# Mutating a nanobody against a Roseateles leucine rich repeat variant

The target is a leucine rich repeat variant protein from an unclassified Roseateles, and the sequence used here may be a single domain of it.

Target sequence: MICSAEEFARLRISQIPAEQERAGSDDAPADVWLAVIERYPDMREWVANNKTVPLEVLDRLANDPSTAVRYTVAGKRKLSQDLQRALMRDPDSSVRHALACNAKCDTAVLAELTSDEEPFVSDAAKKRLQVRSGAL

The site spans several helices and their adjoining loops, and the binder is a nanobody (VHH) that reaches it with all three CDR loops.

Starting nanobody: QVQLQESGGGLVQSGGSLRLSCAASRNIAIFRSFGWYRQAPGNQRELVASITLSGSTKYVDSVKGRFTISRDIAENTVYLQMNSLNPEDTAVYYCKGTAYEDDDFYDYWGKGTQVTVSS

The predicted pose of the binder on its target:
Amino acid sequence: MICSAEEFARLRISQIPAEQERAGSDDAPADVWLAVIERYPDMREWVANNKTVPLEVLDRLANDPSTAVRYTVAGKRKLSQDLQRALMRDPDSSVRHALACNAKCDTAVLAELTSDEEPFVSDAAKKRLQVRSGAL
Amino acid sequence: QVQLQESGGGLVQSGGSLRLSCAASRNIAIFRSFGWYRQAPGNQRELVASITLSGSTKYVDSVKGRFTISRDIAENTVYLQMNSLNPEDTAVYYCKGTAYEDDDFYDYWGKGTQVTVSS
């Protein structure tokens, strides 16, 4: 368990592989995640990358001004349908592409992404839907 | 499959400049990050510079103030501007991109371009 924002920051920049793994895999209380978001803005994408981060923290990060943070949120497997619908309308095509590549993206959301103005986004959504229709 | 191709390497005098380019076969907007790495003979490949989707950059201390990584979505290209080159910068330079595809992250490497700095 990660017990403070300072501990997360240390683990994230550590050159020890096991400590970097803890930054990606250990849980933490929600107030620790929120403290990282407030005190270490350059680490917000790594909060989103953590496997245990709760949905309420992801909801906060989905509105982050950084494209890199929102891109990371779009790849998370626990996204609510509301969050997916917000991300499919993200102004940055990188974020919409990441959502189209997400195996947990809802089929209705993927269907809308097939009409995205950016060909690399719409093509990714079509490919994902085609894989689903061909699955056993 | 993504292909990355470096260009702009060559021979340059100490104190000179080069600009490396990394062209991608797919839209560079799909990449979470790009990095330039270098490998001198007998050494391990080392990170030189990196850039994220937000434009945030990082540099190894030995190149800070001399090298600039950038990306141009319209040109679909990542650049490394190398100024004030010295012989210790001599290496093969590699472009690396990390993209989210098919529900996973994949690393793609270019074939490398030789940079030789003569004294």

Numbering runs sequentially along each chain and follows no antibody scheme. At the start, CDR1 lies against target Y71, S94, H97 and F120, while CDR2 meets target T67, A68, Y71 and S94. CDR3 stretches from target Y71 to the loop after C101, with salt bridges to target R77 and K127. All structures and binding effects here are computed, not measured.

## L53I

Binder L53, in CDR2, rests against target T67, A68, Y71 and S94. Changing it to isoleucine has a positive predicted effect, and this mutant becomes the current lead. I53 touches the same residues, so the contacts alone do not explain the gain. Possibly a side chain that branches nearer the backbone fits this patch more snugly.

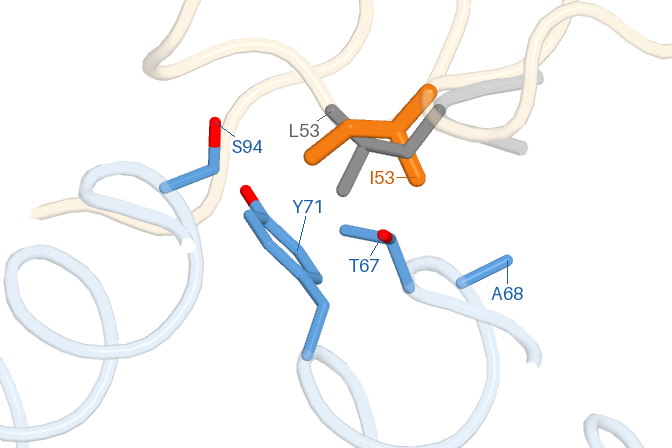
L53I is shown with the old side chain in gray, the new one in orange, and target T67, A68, Y71 and S94 in blue. Each close-up shows one of several predicted models, with close polar atoms joined by dashes; the text goes by what most predictions agree on, which may be fewer bonds.

## I53H

This mutation puts a polar ring where isoleucine meets target T67, A68, Y71 and S94. The predicted effect is strongly negative. H53 keeps those neighbours and even hydrogen bonds to T67 and S94, but binder A29 loses its hold on target S94 and F120, and binder S54 loses a hydrogen bond to target S66. The ring seems to be accommodated at the expense of nearby interactions.

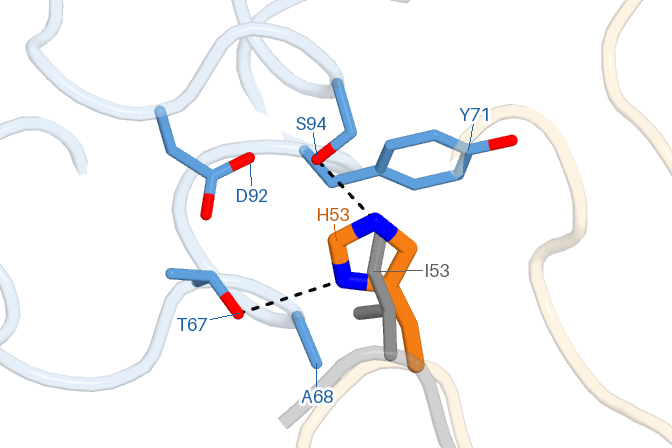
I53H is shown among target T67, A68, Y71, D92 and S94.

## A29Y

In CDR1, binder A29 touches target F120 and hydrogen bonds through its backbone to target S94. With tyrosine here, the predicted effect is large and negative. The model cannot place the nanobody reliably, so there are no new contacts to read. A rigid ring may simply not fit where a methyl group sat.

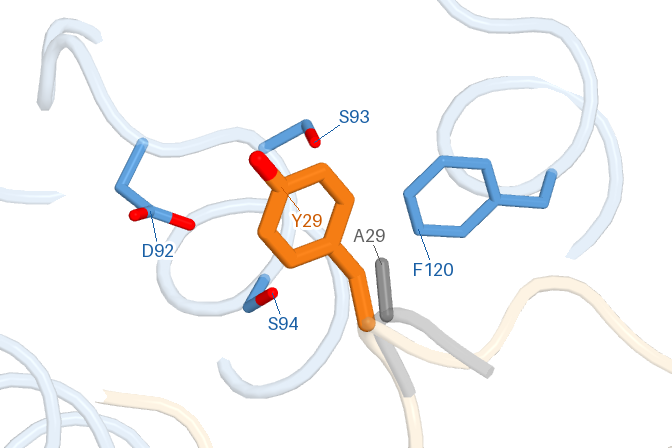
A29Y is laid onto the earlier design's pose, beside target D92, S93, S94 and F120.

## I30L

Binder I30 nestles against target H97 and F120, its backbone hydrogen bonded to target Y71. Leucine keeps the size and hydrophobicity and moves the branch point. The predicted effect is sharply negative, and no dependable binding mode emerges. This suggests that the position is sensitive to the exact shape of its side chain.

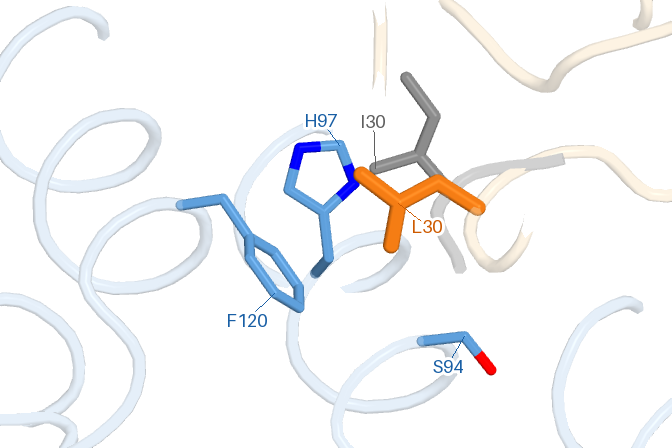
I30L is shown with target S94, H97 and F120.

## I30K

Here the same isoleucine, beside target H97 and F120, becomes a long, charged lysine. Again the predicted effect is strongly negative, with the nanobody's placement uncertain. Lysine probably lacks the compact shape the spot needs, and partly burying its charge would add a cost.

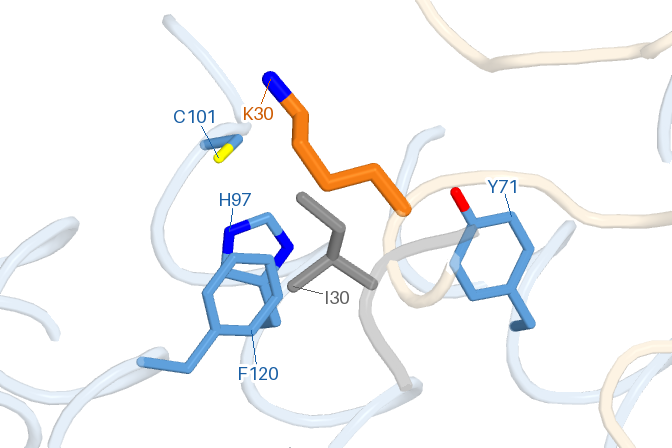
I30K is shown with target Y71, H97, C101 and F120.

## N27I/Y100L

Binder N27 leans on target F120. Binder Y100, in CDR3, spreads over target Y71, G75, A98, C101 and N102, with hydrogen bonds to Y71 and the G75 backbone. Making both aliphatic gives a large negative predicted effect and leaves no trustworthy model of the complex. Losing the broad tyrosine ring is a plausible cause, but the two mutations cannot be separated.

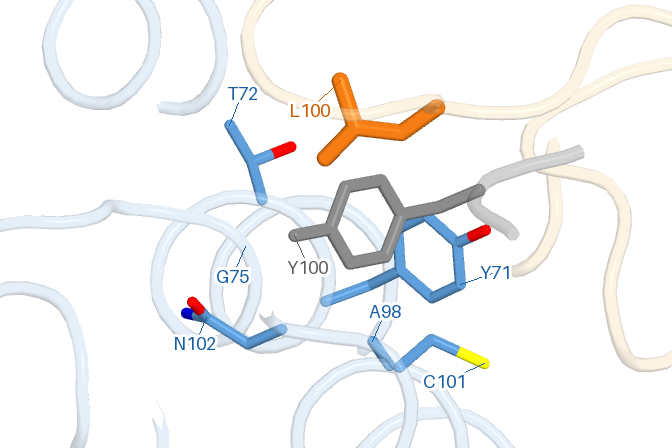
Y100L is shown against target Y71, T72, G75, A98, C101 and N102.

## R32Y

Binder R32, in CDR1, lies against target Y71 and is exchanged for tyrosine. The predicted effect is positive, so the current lead now carries R32Y/L53I. Y32 keeps the contact with Y71, adds one with target A68 and hydrogen bonds to target E45. The likely advantage is a ring that covers more of the helix surface while holding a hydroxyl within reach of the carboxylate.

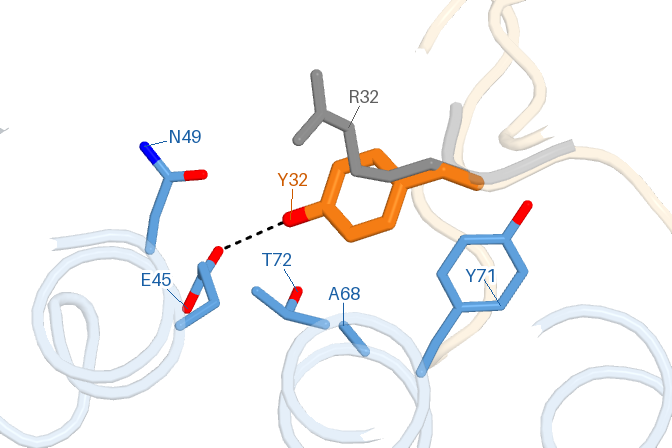
R32Y is shown with target E45, N49, A68, Y71 and T72.

## I30L alongside Y32

Leucine again replaces binder I30, the neighbour of target H97 and F120, this time with Y32 in the loop. The predicted effect remains strongly negative. L30 retains the backbone hydrogen bond to target Y71 and the contact with H97, but both it and binder N27 lose F120. The nanobody shifts, and binder Y100 gains target N49 while giving up A98 and its bond to the G75 backbone. Isoleucine's shape may be what keeps this part of CDR1 seated on F120.

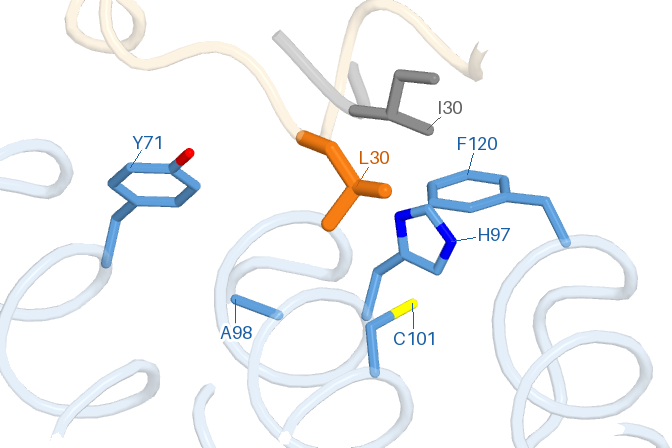
I30L is shown with target Y71, H97, A98, C101 and F120.

## N27F/F31Y

This mutant puts phenylalanine at binder N27, next to target F120, and adds a hydroxyl to binder F31, which only grazes target Y71. Together they have a heavily negative predicted effect. Neither gains a partner: F27 still meets F120, and Y31 stays marginal. The nanobody moves, separating binder A29 from F120 and costing binder Y100 its contact with target A98 and its bond to the G75 backbone. Added bulk may displace CDR1, though either mutation could be responsible.

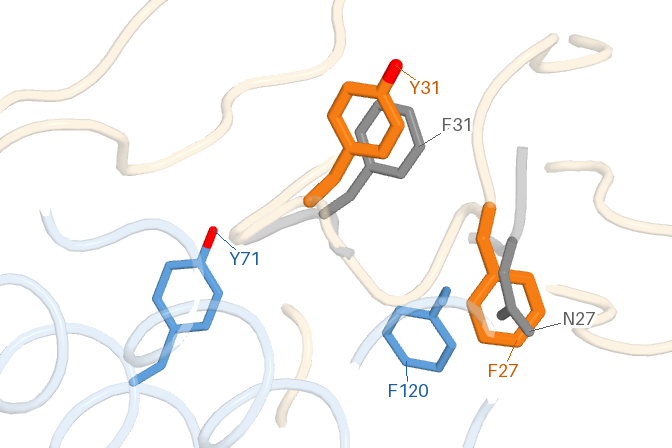
N27F/F31Y is shown with target Y71 and F120.

## Y32Q

Binder Y32 covers target A68 and Y71 and hydrogen bonds to E45. Glutamine offers polar groups without a ring, and its predicted effect is strongly negative. Q32 touches only Y71. Binder S54 also loses a bond to the target T67 backbone, and binder F105 comes away from Y71. Like arginine before it, glutamine appears to be a poor substitute for a rigid ring that spans A68 and E45.

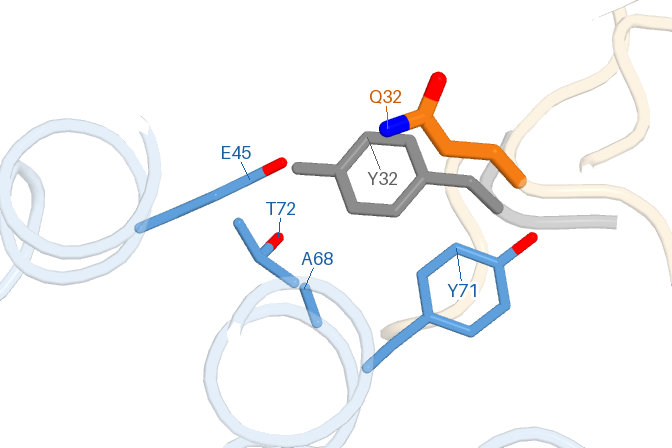
Y32Q is shown with target E45, A68, Y71 and T72.

## I53S

Binder I53, which fills the space among target T67, A68, Y71 and S94, is cut down to serine. A large negative effect is predicted, and the complex has no well-defined arrangement. Serine presumably offers too little nonpolar surface for a patch that takes leucine and prefers isoleucine.

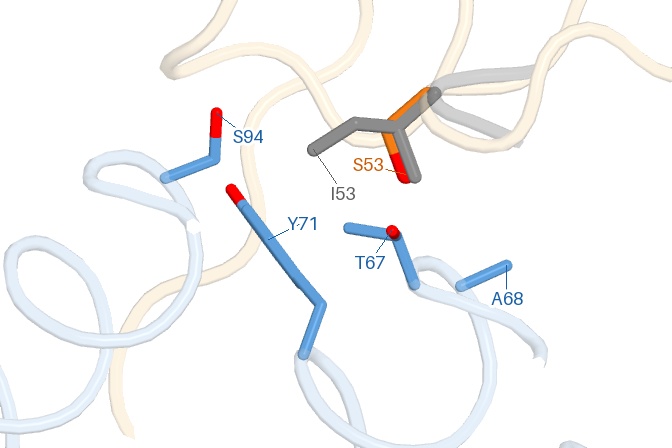
I53S is laid onto the earlier design's pose, with target T67, A68, Y71 and S94.

## Y32L/I53T

Leucine replaces binder Y32, the partner of target E45, A68 and Y71, while threonine replaces binder I53 beside target T67, A68, Y71 and S94. The pair's predicted effect is strongly negative, with no reliable structure to inspect. Leucine cannot make the side-chain hydrogen bond to E45, and threonine, though branched like isoleucine, is smaller and more polar. Either change or both could account for the result.

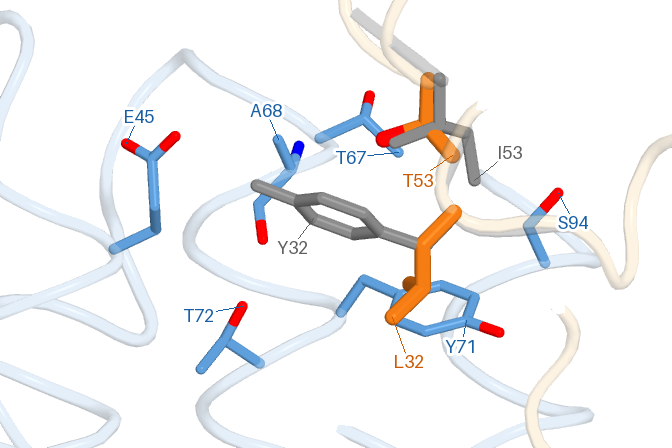
Y32L/I53T is laid onto the earlier design's pose, with target E45, T67, A68, Y71, T72 and S94.

## I53M/Y100I

Both of these binder positions touch target Y71, I53 from the side of T67, A68 and S94, and Y100 from the side of G75, A98 and C101. With methionine at 53 and isoleucine at 100, the predicted effect is severely negative. The nanobody's position is left unresolved. Both replacements are hydrophobic, so that property alone seems insufficient, although the loss cannot be assigned to one of them.

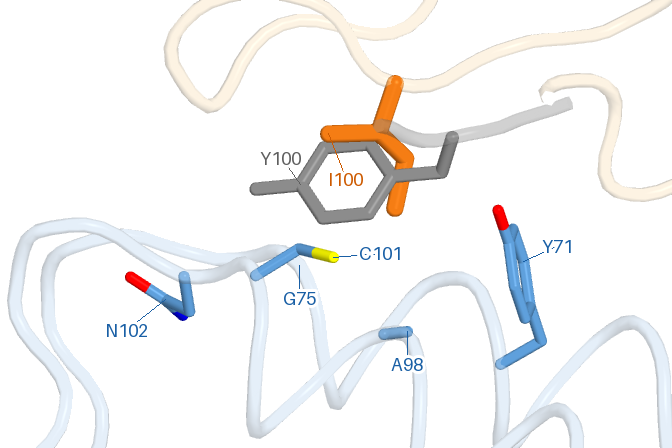
Y100I is shown with target Y71, G75, A98, C101 and N102.

## A29R/E101Q

Binder A29, by target S94 and F120, becomes arginine, and binder E101, which just brushes target H97 and C101, becomes glutamine. The predicted effect is positive, and both mutations join R32Y and L53I in the current lead.

R29 keeps alanine's contacts and adds a hydrogen bond to target S93 and a salt bridge to target E118. Q101 hydrogen bonds to the target C101 backbone. The nanobody also resettles: binder Y32 leaves target A68 and gains a backbone hydrogen bond to Y71, while binder Y100 bonds to target N49 and loses A98 and its bond to G75. Arginine's flexible stem may let it pass along F120 to polar partners where a tyrosine ring could not fit. Neither mutation is tested alone, however, so the gain belongs to the pair.

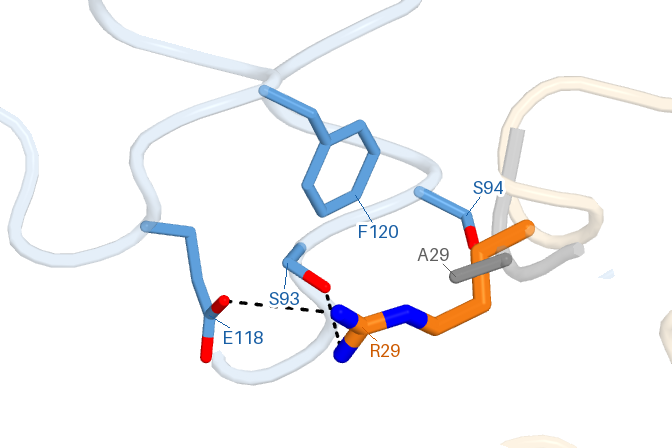
A29R is shown with target S93, S94, E118 and F120.

## D103I/D104F

In the current lead, binder D103 lies along target K76 and R77, forming a salt bridge with K76 and backbone-mediated hydrogen bonds with target K51, G75 and R77. Binder D104 hardly reaches K51. Turning these aspartates into isoleucine and phenylalanine has a strongly negative predicted effect. I103 retains only a contact with R77, F104 finds no stable partner, and binder Y100 slips from target N49 back toward N102. Removing an acid from this basic patch is the likeliest cause, though F104 may contribute.

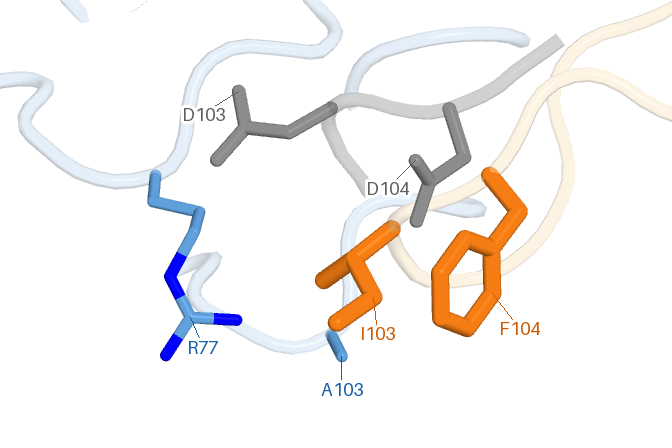
D103I/D104F is shown near target R77 and A103, with the old binder laid onto the new pose.

## R29F/S54A

Binder R29 engages target S93, S94, E118 and F120, and binder S54 hydrogen bonds to target S66 and the backbone of T67 and A68. Phenylalanine and alanine remove the polar groups from both side chains. The predicted effect is large and negative. F29 touches S94 and F120, and A54 touches T67, but their hydrogen bonds and the salt bridge are gone. Binder Y100, Q101 and D102 lose hydrogen bonds too, suggesting that one or both of the original side chains help position the whole nanobody.

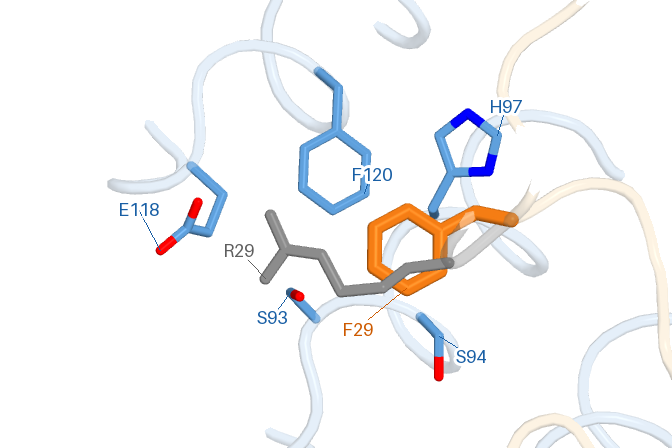
R29F is shown with target S93, S94, H97, E118 and F120.

## The final design

The best design is A29R/R32Y/L53I/E101Q. Relative to the start, the combined predicted effect is strongly positive, and the interface is modelled with confidence.

Final sequence: QVQLQESGGGLVQSGGSLRLSCAASRNIRIFYSFGWYRQAPGNQRELVASITISGSTKYVDSVKGRFTISRDIAENTVYLQMNSLNPEDTAVYYCKGTAYQDDDFYDYWGKGTQVTVSS

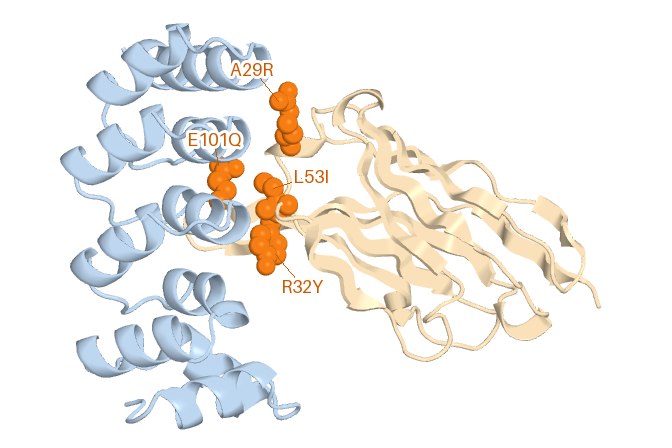
The final complex is shown with the target in pale blue, the binder in pale orange, and the A29R, R32Y, L53I and E101Q side chains as orange spheres.

## What this target wants from a binder

The predictions favor a binder that surrounds target Y71 using positions 30, 32, 53 and 100. Single mutations support isoleucine at 30, against target H97 and F120, tyrosine at 32, reaching target E45, and isoleucine at 53, beside target T67, A68 and S94. Tyrosine also appears favored at binder position 100, although it is only ever replaced in double mutants.

Around this core, the predictions favor complementary polar side chains, again on the evidence of paired mutations. These are binder R29 for target E118 and S93, binder S54 for target S66 and the neighbouring backbone, binder Q101 for the target C101 backbone, and binder D103 for target K76 and R77.

They disfavor aromatic rings at binder position 29, leucine or lysine at 30, glutamine at 32, and histidine or serine at 53. Double mutants that put hydrophobic residues at 27, or at 103 and 104, also fare poorly. In the core, even exchanging leucine and isoleucine changes predicted binding, and a new hydrogen bond is worth little if it disturbs the contacts around it.